# Nanobody mutations at the surface of an ACB domain

The surface this nanobody covers is a helical face of an ACB domain-containing protein, where aromatic and aliphatic side chains lie among polar and charged ones. All structures and binding outcomes here are computed, and none is measured in an experiment.

Target: MRYTSAQFDKAVATVGQLPKDGPVKPSQPDQLVFYGLYKQATVGDVNTSRPGMMDFVGKAKWDAWKNNEGLSSDDAKSKYVEAFLDILAKNDNEEGAKYKAEIEFA

Starting binder: QGQLVESGGGLVQPGGSLRLSCADAGEGIRLHTMAWYRQAPGKERELVARITSDGDIKYADFVKGRFTISRDNAKSTLYLQMNSLKPEDTAMYYCARGSPHFLGEVFWGQGTRVTVSA

In silico complex, binder last:
């Protein structure tokens, strides 16, 4: 396990509180990655049926969760933190550097 | 899907106090930003207070020190202590739970009514 549960908790809090107009803006695919890893880390393997024909958002969320099937909770937590830190590394800015430090010291 | 159940509303005289509670029967509140909103008849829903998962708090200007938001993550419960209540505080009060993974997504409770009148 590369990151601790405390670091995961801090990353999750940070992602959920990102300013709408701030310099760190996860894309829709990034948000689905966060969702899928969050669900794997907190619930485990997908345990619902894939949503029906007209529920496009629900299918995308379910697929993102299903993609992580088999990962342990600890591995999913570490991958969540890694995914967010990768976004921060690509956007060399002061706000991102602050978030990175807060997560690493968590 | 979370289930947020507010309680503690009621009828109270001006100057009185109420304590609102919001229990999350589902996945809990530990990782979520939590908030109280209110909506008076004919008005838009407005933020009263919010508290982040790591304890950072913001109040609307109209609160002016009269309300205190708090959370008990072990009991999965959000609170609003309302003191020095005024008739203009009359509204339906809603608990809100923010998403830890989708910016802007909010889950709402059913609301609890607060009426402040002589």

Numbering runs sequentially along each chain, without an antibody scheme. The starting binder is our first running best, and each design mutates the running best of the moment. Mutations carry forward only where stated.

1. Following P100→K in CDR3, how does the binder compare with the running best? Result: it is predicted to bind worse. Proline rests against target V12 and Y38, and its backbone hydrogen-bonds to target Y80. The mutant has no reliable pose, but a flexible, charged lysine plausibly suits this nonpolar spot poorly.

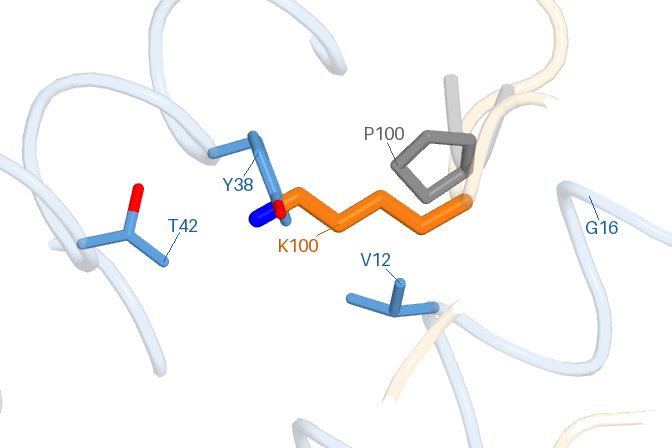
P100→K laid onto the earlier pose, with the old side chain gray, the new one orange, and target V12, G16, Y38 and T42 blue. These views use one predicted model apiece and draw its polar contacts as dashes; only those that persist from model to model count as bonds in the text.

2. Which way do L31→K in CDR1 and P100→M together shift affinity? Result: predicted affinity drops. Leucine lies against target D9, V12 and Y38, sharing the last two with proline. The mutant's placement is uncertain, and either the added charge or the loss of proline's rigidity could be responsible.

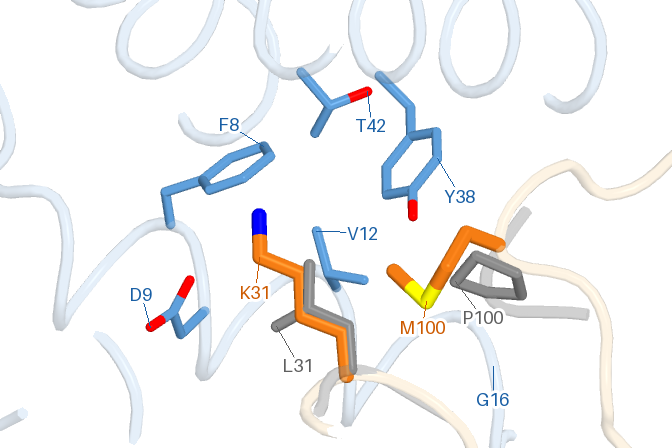
L31→K and P100→M laid onto the earlier pose, near target D9, V12 and Y38.

3. Does S53→A in CDR2 weaken or strengthen the grip? Result: it strengthens the predicted grip and is carried forward. Serine grazes target A13 and Q17, and alanine only Q17, which explains little. The benefit may arise elsewhere: binder H32 gains a hydrogen bond to target Y38, while binder H101 settles against target Y80 and replaces the P100 backbone as its hydrogen-bond partner.

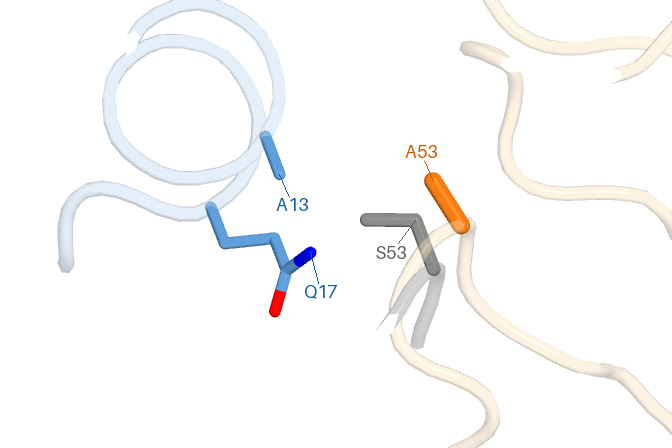
S53→A beside target A13 and Q17.

4. How does the binder fare with P100→Y and F102→I, both in CDR3? Result: it is predicted to bind far worse. In the running best, proline touches target V12 and shares a backbone hydrogen bond with G16, while phenylalanine nestles among target Q31, L32, Y35 and K61. With both changed and no dependable pose, we cannot divide the blame.

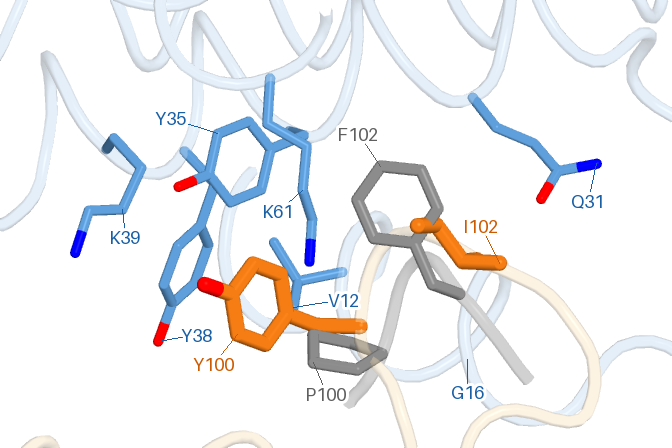
P100→Y and F102→I near target V12, G16, Q31, Y35 and K61.

5. In which direction does R30→H in CDR1 move affinity? Result: neither, as computed affinity is about the same. Arginine forms a salt bridge with target D9. Histidine leans on D9 and hydrogen-bonds to it, which may compensate, as may new contacts from binder A53 to target A13 and binder D54 to target Q17. Arginine stays.

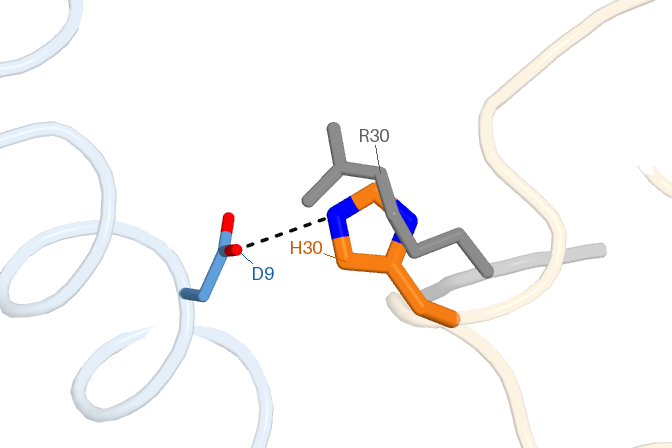
R30→H beside target D9.

6. Would E105→W in CDR3 tighten or loosen the hold? Result: the modelled hold loosens greatly. Glutamate forms a salt bridge with target K61. The mutant cannot be placed with confidence, but bulky, neutral tryptophan has no way to reproduce that charge pairing.

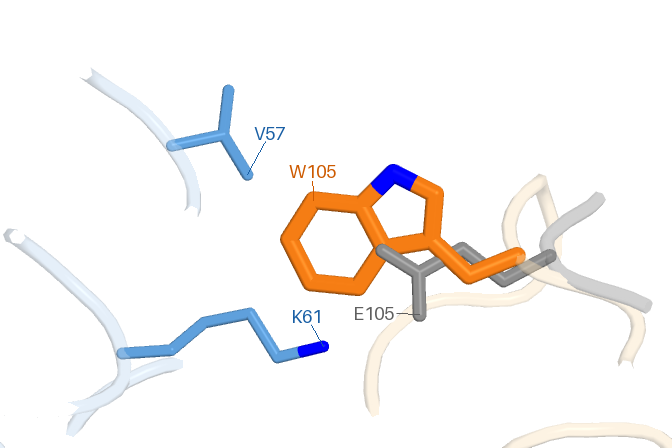
E105→W beside target V57 and K61.

7. After E27→Y in CDR1, how does binding compare? Result: it is predicted to be worse. Glutamate pairs with the positive charge of target K39. Where tyrosine would sit is unclear, though losing the salt bridge is a likely cost.

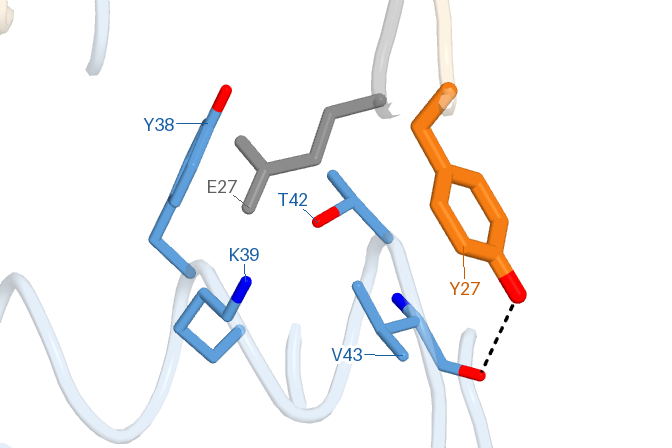
E27→Y near target Y38, K39, T42 and V43.

8. Where does H32→Y in CDR1 send affinity? Result: predicted affinity falls steeply. Histidine hydrogen-bonds to target Y38. Tyrosine can make such bonds too, but its longer reach may spoil the geometry, a guess we have no trustworthy pose to check.

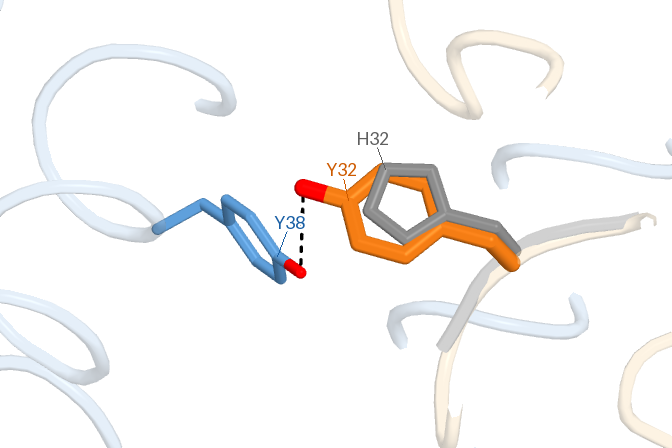
H32→Y beside target Y38.

9. Does F102→Y strengthen or weaken the grip? Result: it weakens the computed grip. Phenylalanine fits among target Q31, L32, Y35 and K61, and tyrosine adds only a hydroxyl. The new arrangement is uncertain, but that group may lack room or a polar partner.

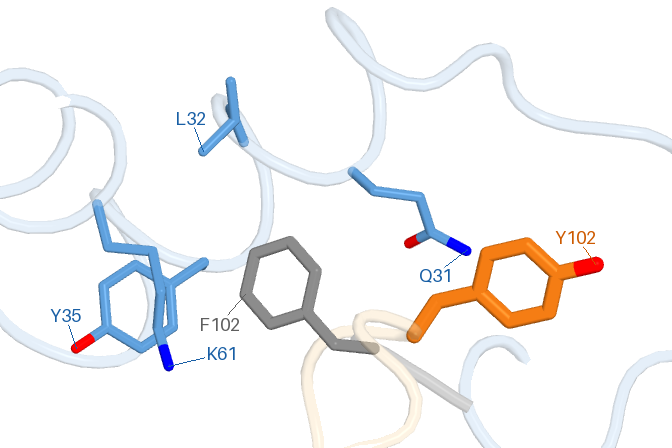
F102→Y laid onto the earlier pose, among target Q31, L32, Y35 and K61.

10. With T52→I in CDR2 and L103→P in CDR3, how does the design compare? Result: it is predicted to bind far better, and both mutations carry forward. Isoleucine meets target Q17 as threonine does. Leucine brushes target G16 and L18, whereas proline brushes Q31. These contacts hardly explain so large a gain. Proline may stiffen the loop, but neither mutation is tested alone.

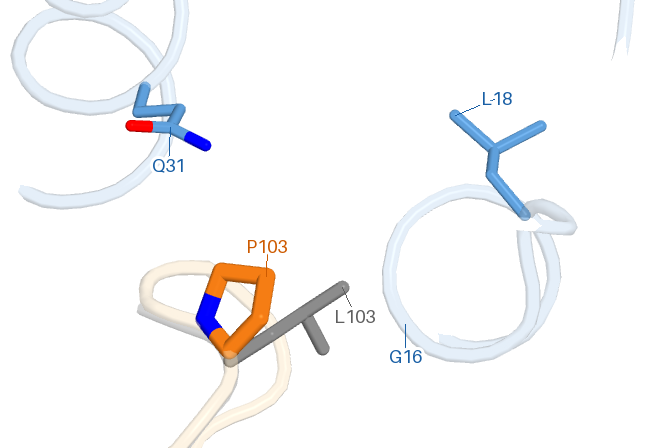
L103→P near target G16, L18 and Q31.

11. Do I52→T and F102→L move affinity up or down? Result: sharply down, by prediction. Isoleucine touches target Q17 and phenylalanine occupies the site around target Y35, while the mutant yields no convincing pose. Losing the flat ring may matter, although the return to threonine could contribute.

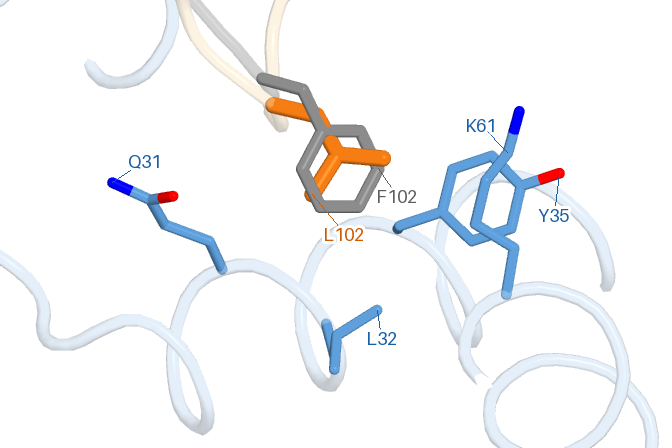
F102→L among target Q31, L32, Y35 and K61.

12. What do L31→F and, in CDR3, H101→W do to the grip? Result: they are expected to weaken it. Phenylalanine keeps leucine's partners and adds target A13. Tryptophan retains target F34, Y35, Y38 and the hydrogen bond to Y80, but trades packing against Y80 for Q31. Binder R30 adds packing with target D9, while binder P100 leaves target V12. Perhaps the larger rings crowd their neighbours.

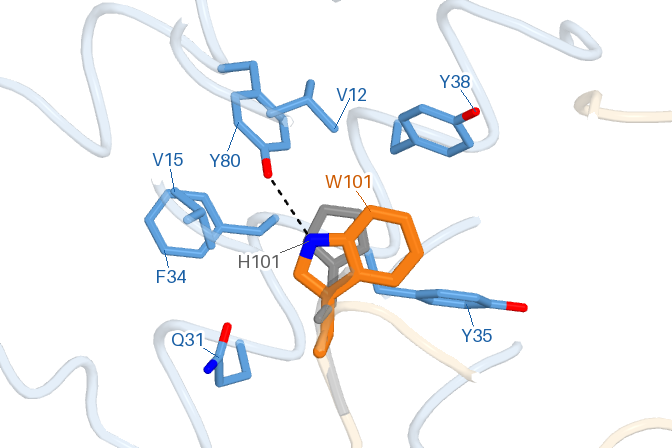
H101→W among target Q31, F34, Y35, Y38 and Y80.

13. Following F102→V, how does the binder stand against the running best? Result: its predicted binding is far worse. No settled pose emerges, but short, branched valine probably cannot span target Q31, L32, Y35 and K61 as the ring does.

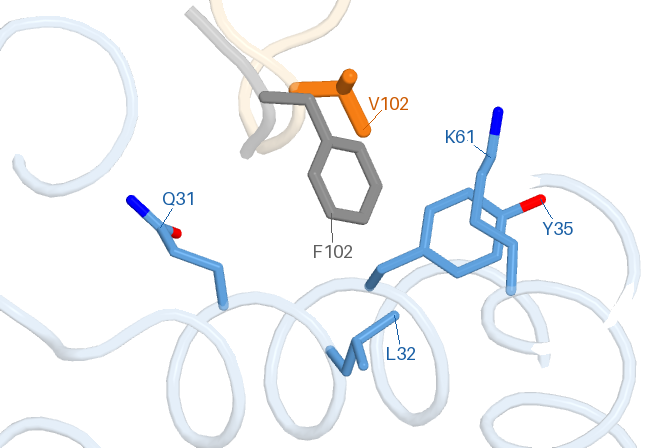
F102→V among target Q31, L32, Y35 and K61.

14. Which way does D54→L in CDR2 shift affinity? Result: predicted affinity rises, and leucine is kept. A salt bridge with target K10 gives way to packing against target D9 and A13. Backbone hydrogen bonds also appear from binder A53 to target Q17 and binder P100 to target G16. A snug nonpolar fit may be worth more here than a charge pair, especially beside acidic D9.

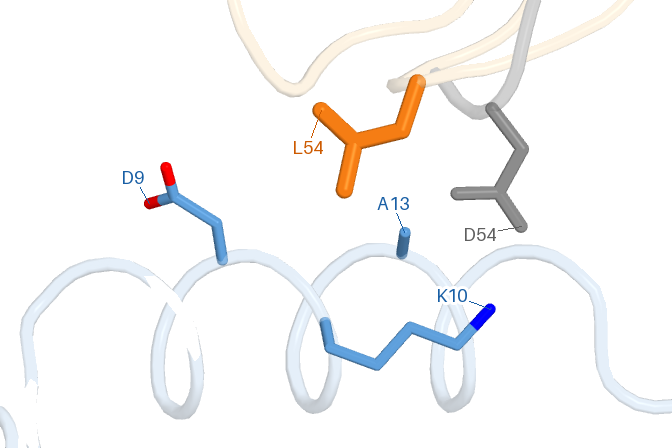
D54→L beside target D9, K10 and A13.

15. Do E27→R and A53→S loosen or tighten the hold? Result: the modelled hold is much looser. Arginine replaces the salt bridge to target K39 with a nearby like charge. Alanine rests on target A13 and hydrogen-bonds through its backbone to Q17, whereas serine only skims both. Binder P100 also loses its bond to target G16. Repulsion is a plausible cause, but either mutation may contribute.

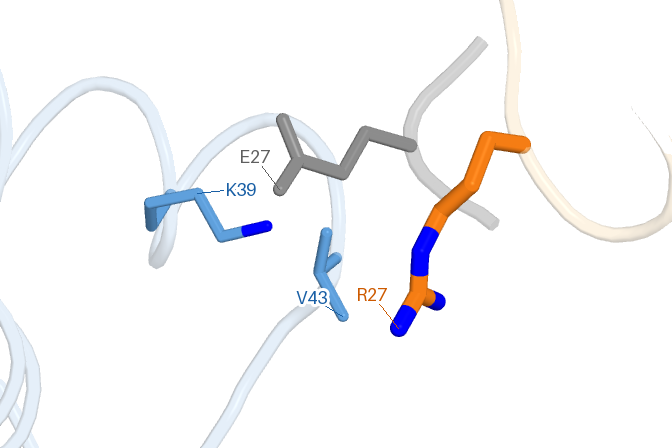
E27→R beside target K39 and V43.

16. How does the binder compare after R30→V? Result: it is predicted to bind far worse. The salt bridge to target D9 disappears and valine finds no lasting partner, although binder I52 picks up contact with target Q17. Since histidine is tolerated in design 5, the position seems to need a polar group that reaches D9.

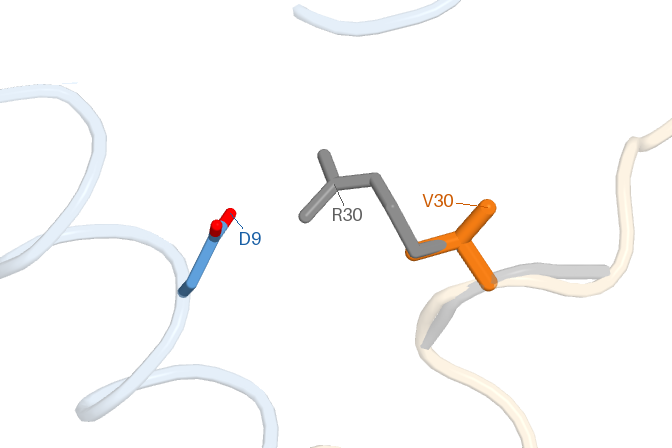
R30→V beside target D9.

17. In which direction does H101→I take affinity? Result: computed affinity drops a long way. Isoleucine keeps target F34, Y35 and Y38 and adds Q31, but loses both the packing and the hydrogen bond with Y80. Binder P100 shifts from target V12 to Y38, and binder F102 loses target L32. Nonpolar bulk apparently cannot replace a hydrogen-bonding ring.

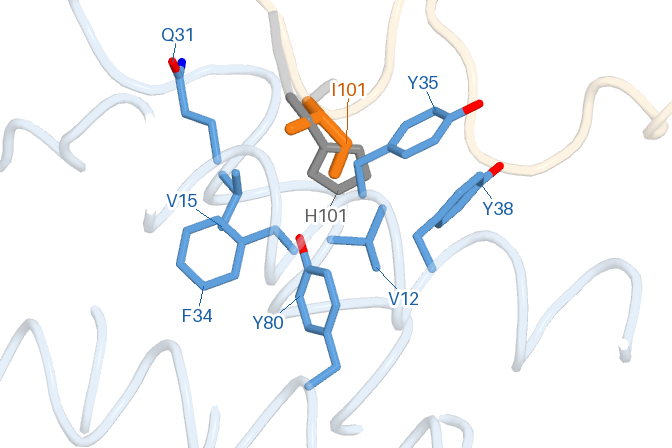
H101→I among target Q31, F34, Y35, Y38 and Y80.

18. On the present running best, does F102→Y weaken or strengthen the grip? Result: it greatly weakens the predicted grip. Tyrosine keeps target Y35 and K61 but loses Q31 and L32, and the bond from binder P100 to target G16 goes too. The hydroxyl may displace the ring and disturb the loop.

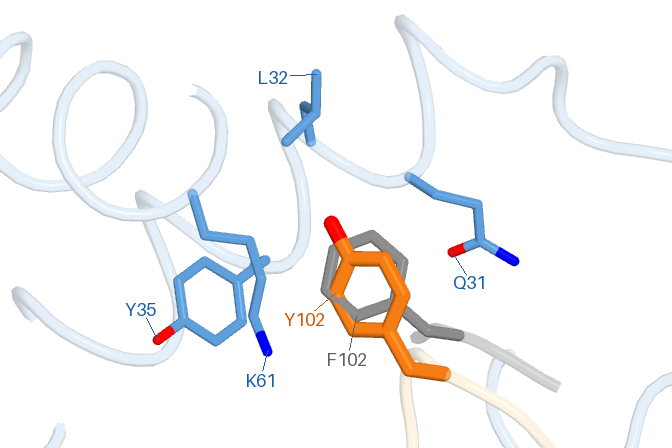
F102→Y among target Q31, L32, Y35 and K61.

The best of the series is design 14, which carries T52→I, S53→A, D54→L and L103→P. It is predicted to bind far better than the start, with a confidently modelled interface.

Its sequence: QGQLVESGGGLVQPGGSLRLSCADAGEGIRLHTMAWYRQAPGKERELVARIIALGDIKYADFVKGRFTISRDNAKSTLYLQMNSLKPEDTAMYYCARGSPHFPGEVFWGQGTRVTVSA

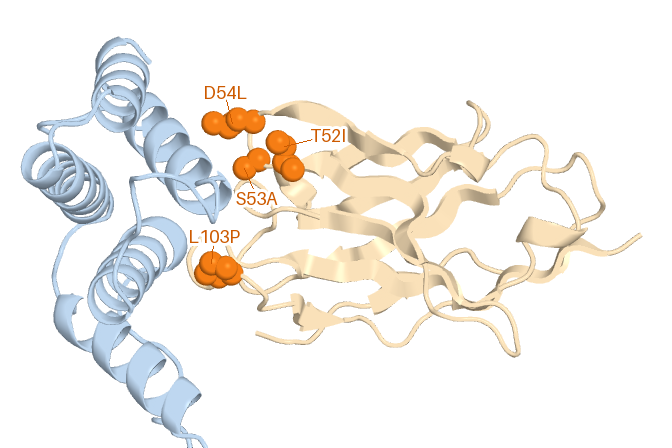
The final complex, with the target pale blue, the binder pale orange, and side chains that differ from the start as orange spheres.

So what does this target want from a binder? At the centre, the predictions favor a close-fitting CDR3: proline at 100 against target V12 and G16, histidine at 101 among the target's aromatic rings and bonded to Y80, and phenylalanine at 102 beside target Y35. Valine and tyrosine each fare worse at 102, as does lysine at 100.

Around that centre, they favor complementary polar partners: binder E27 for target K39, binder E105 for target K61, arginine or histidine at 30 for target D9, and histidine at 32 near target Y38. Position 54 does better with leucine than with its salt bridge. Alanine at 53 and the pairing of I52 with P103 are also favored, with leucine retained at 31.

The predictions argue against putting aromatics in place of those glutamates, stripping the polar groups from binder positions 30 and 101, and enlarging the rings that already fit.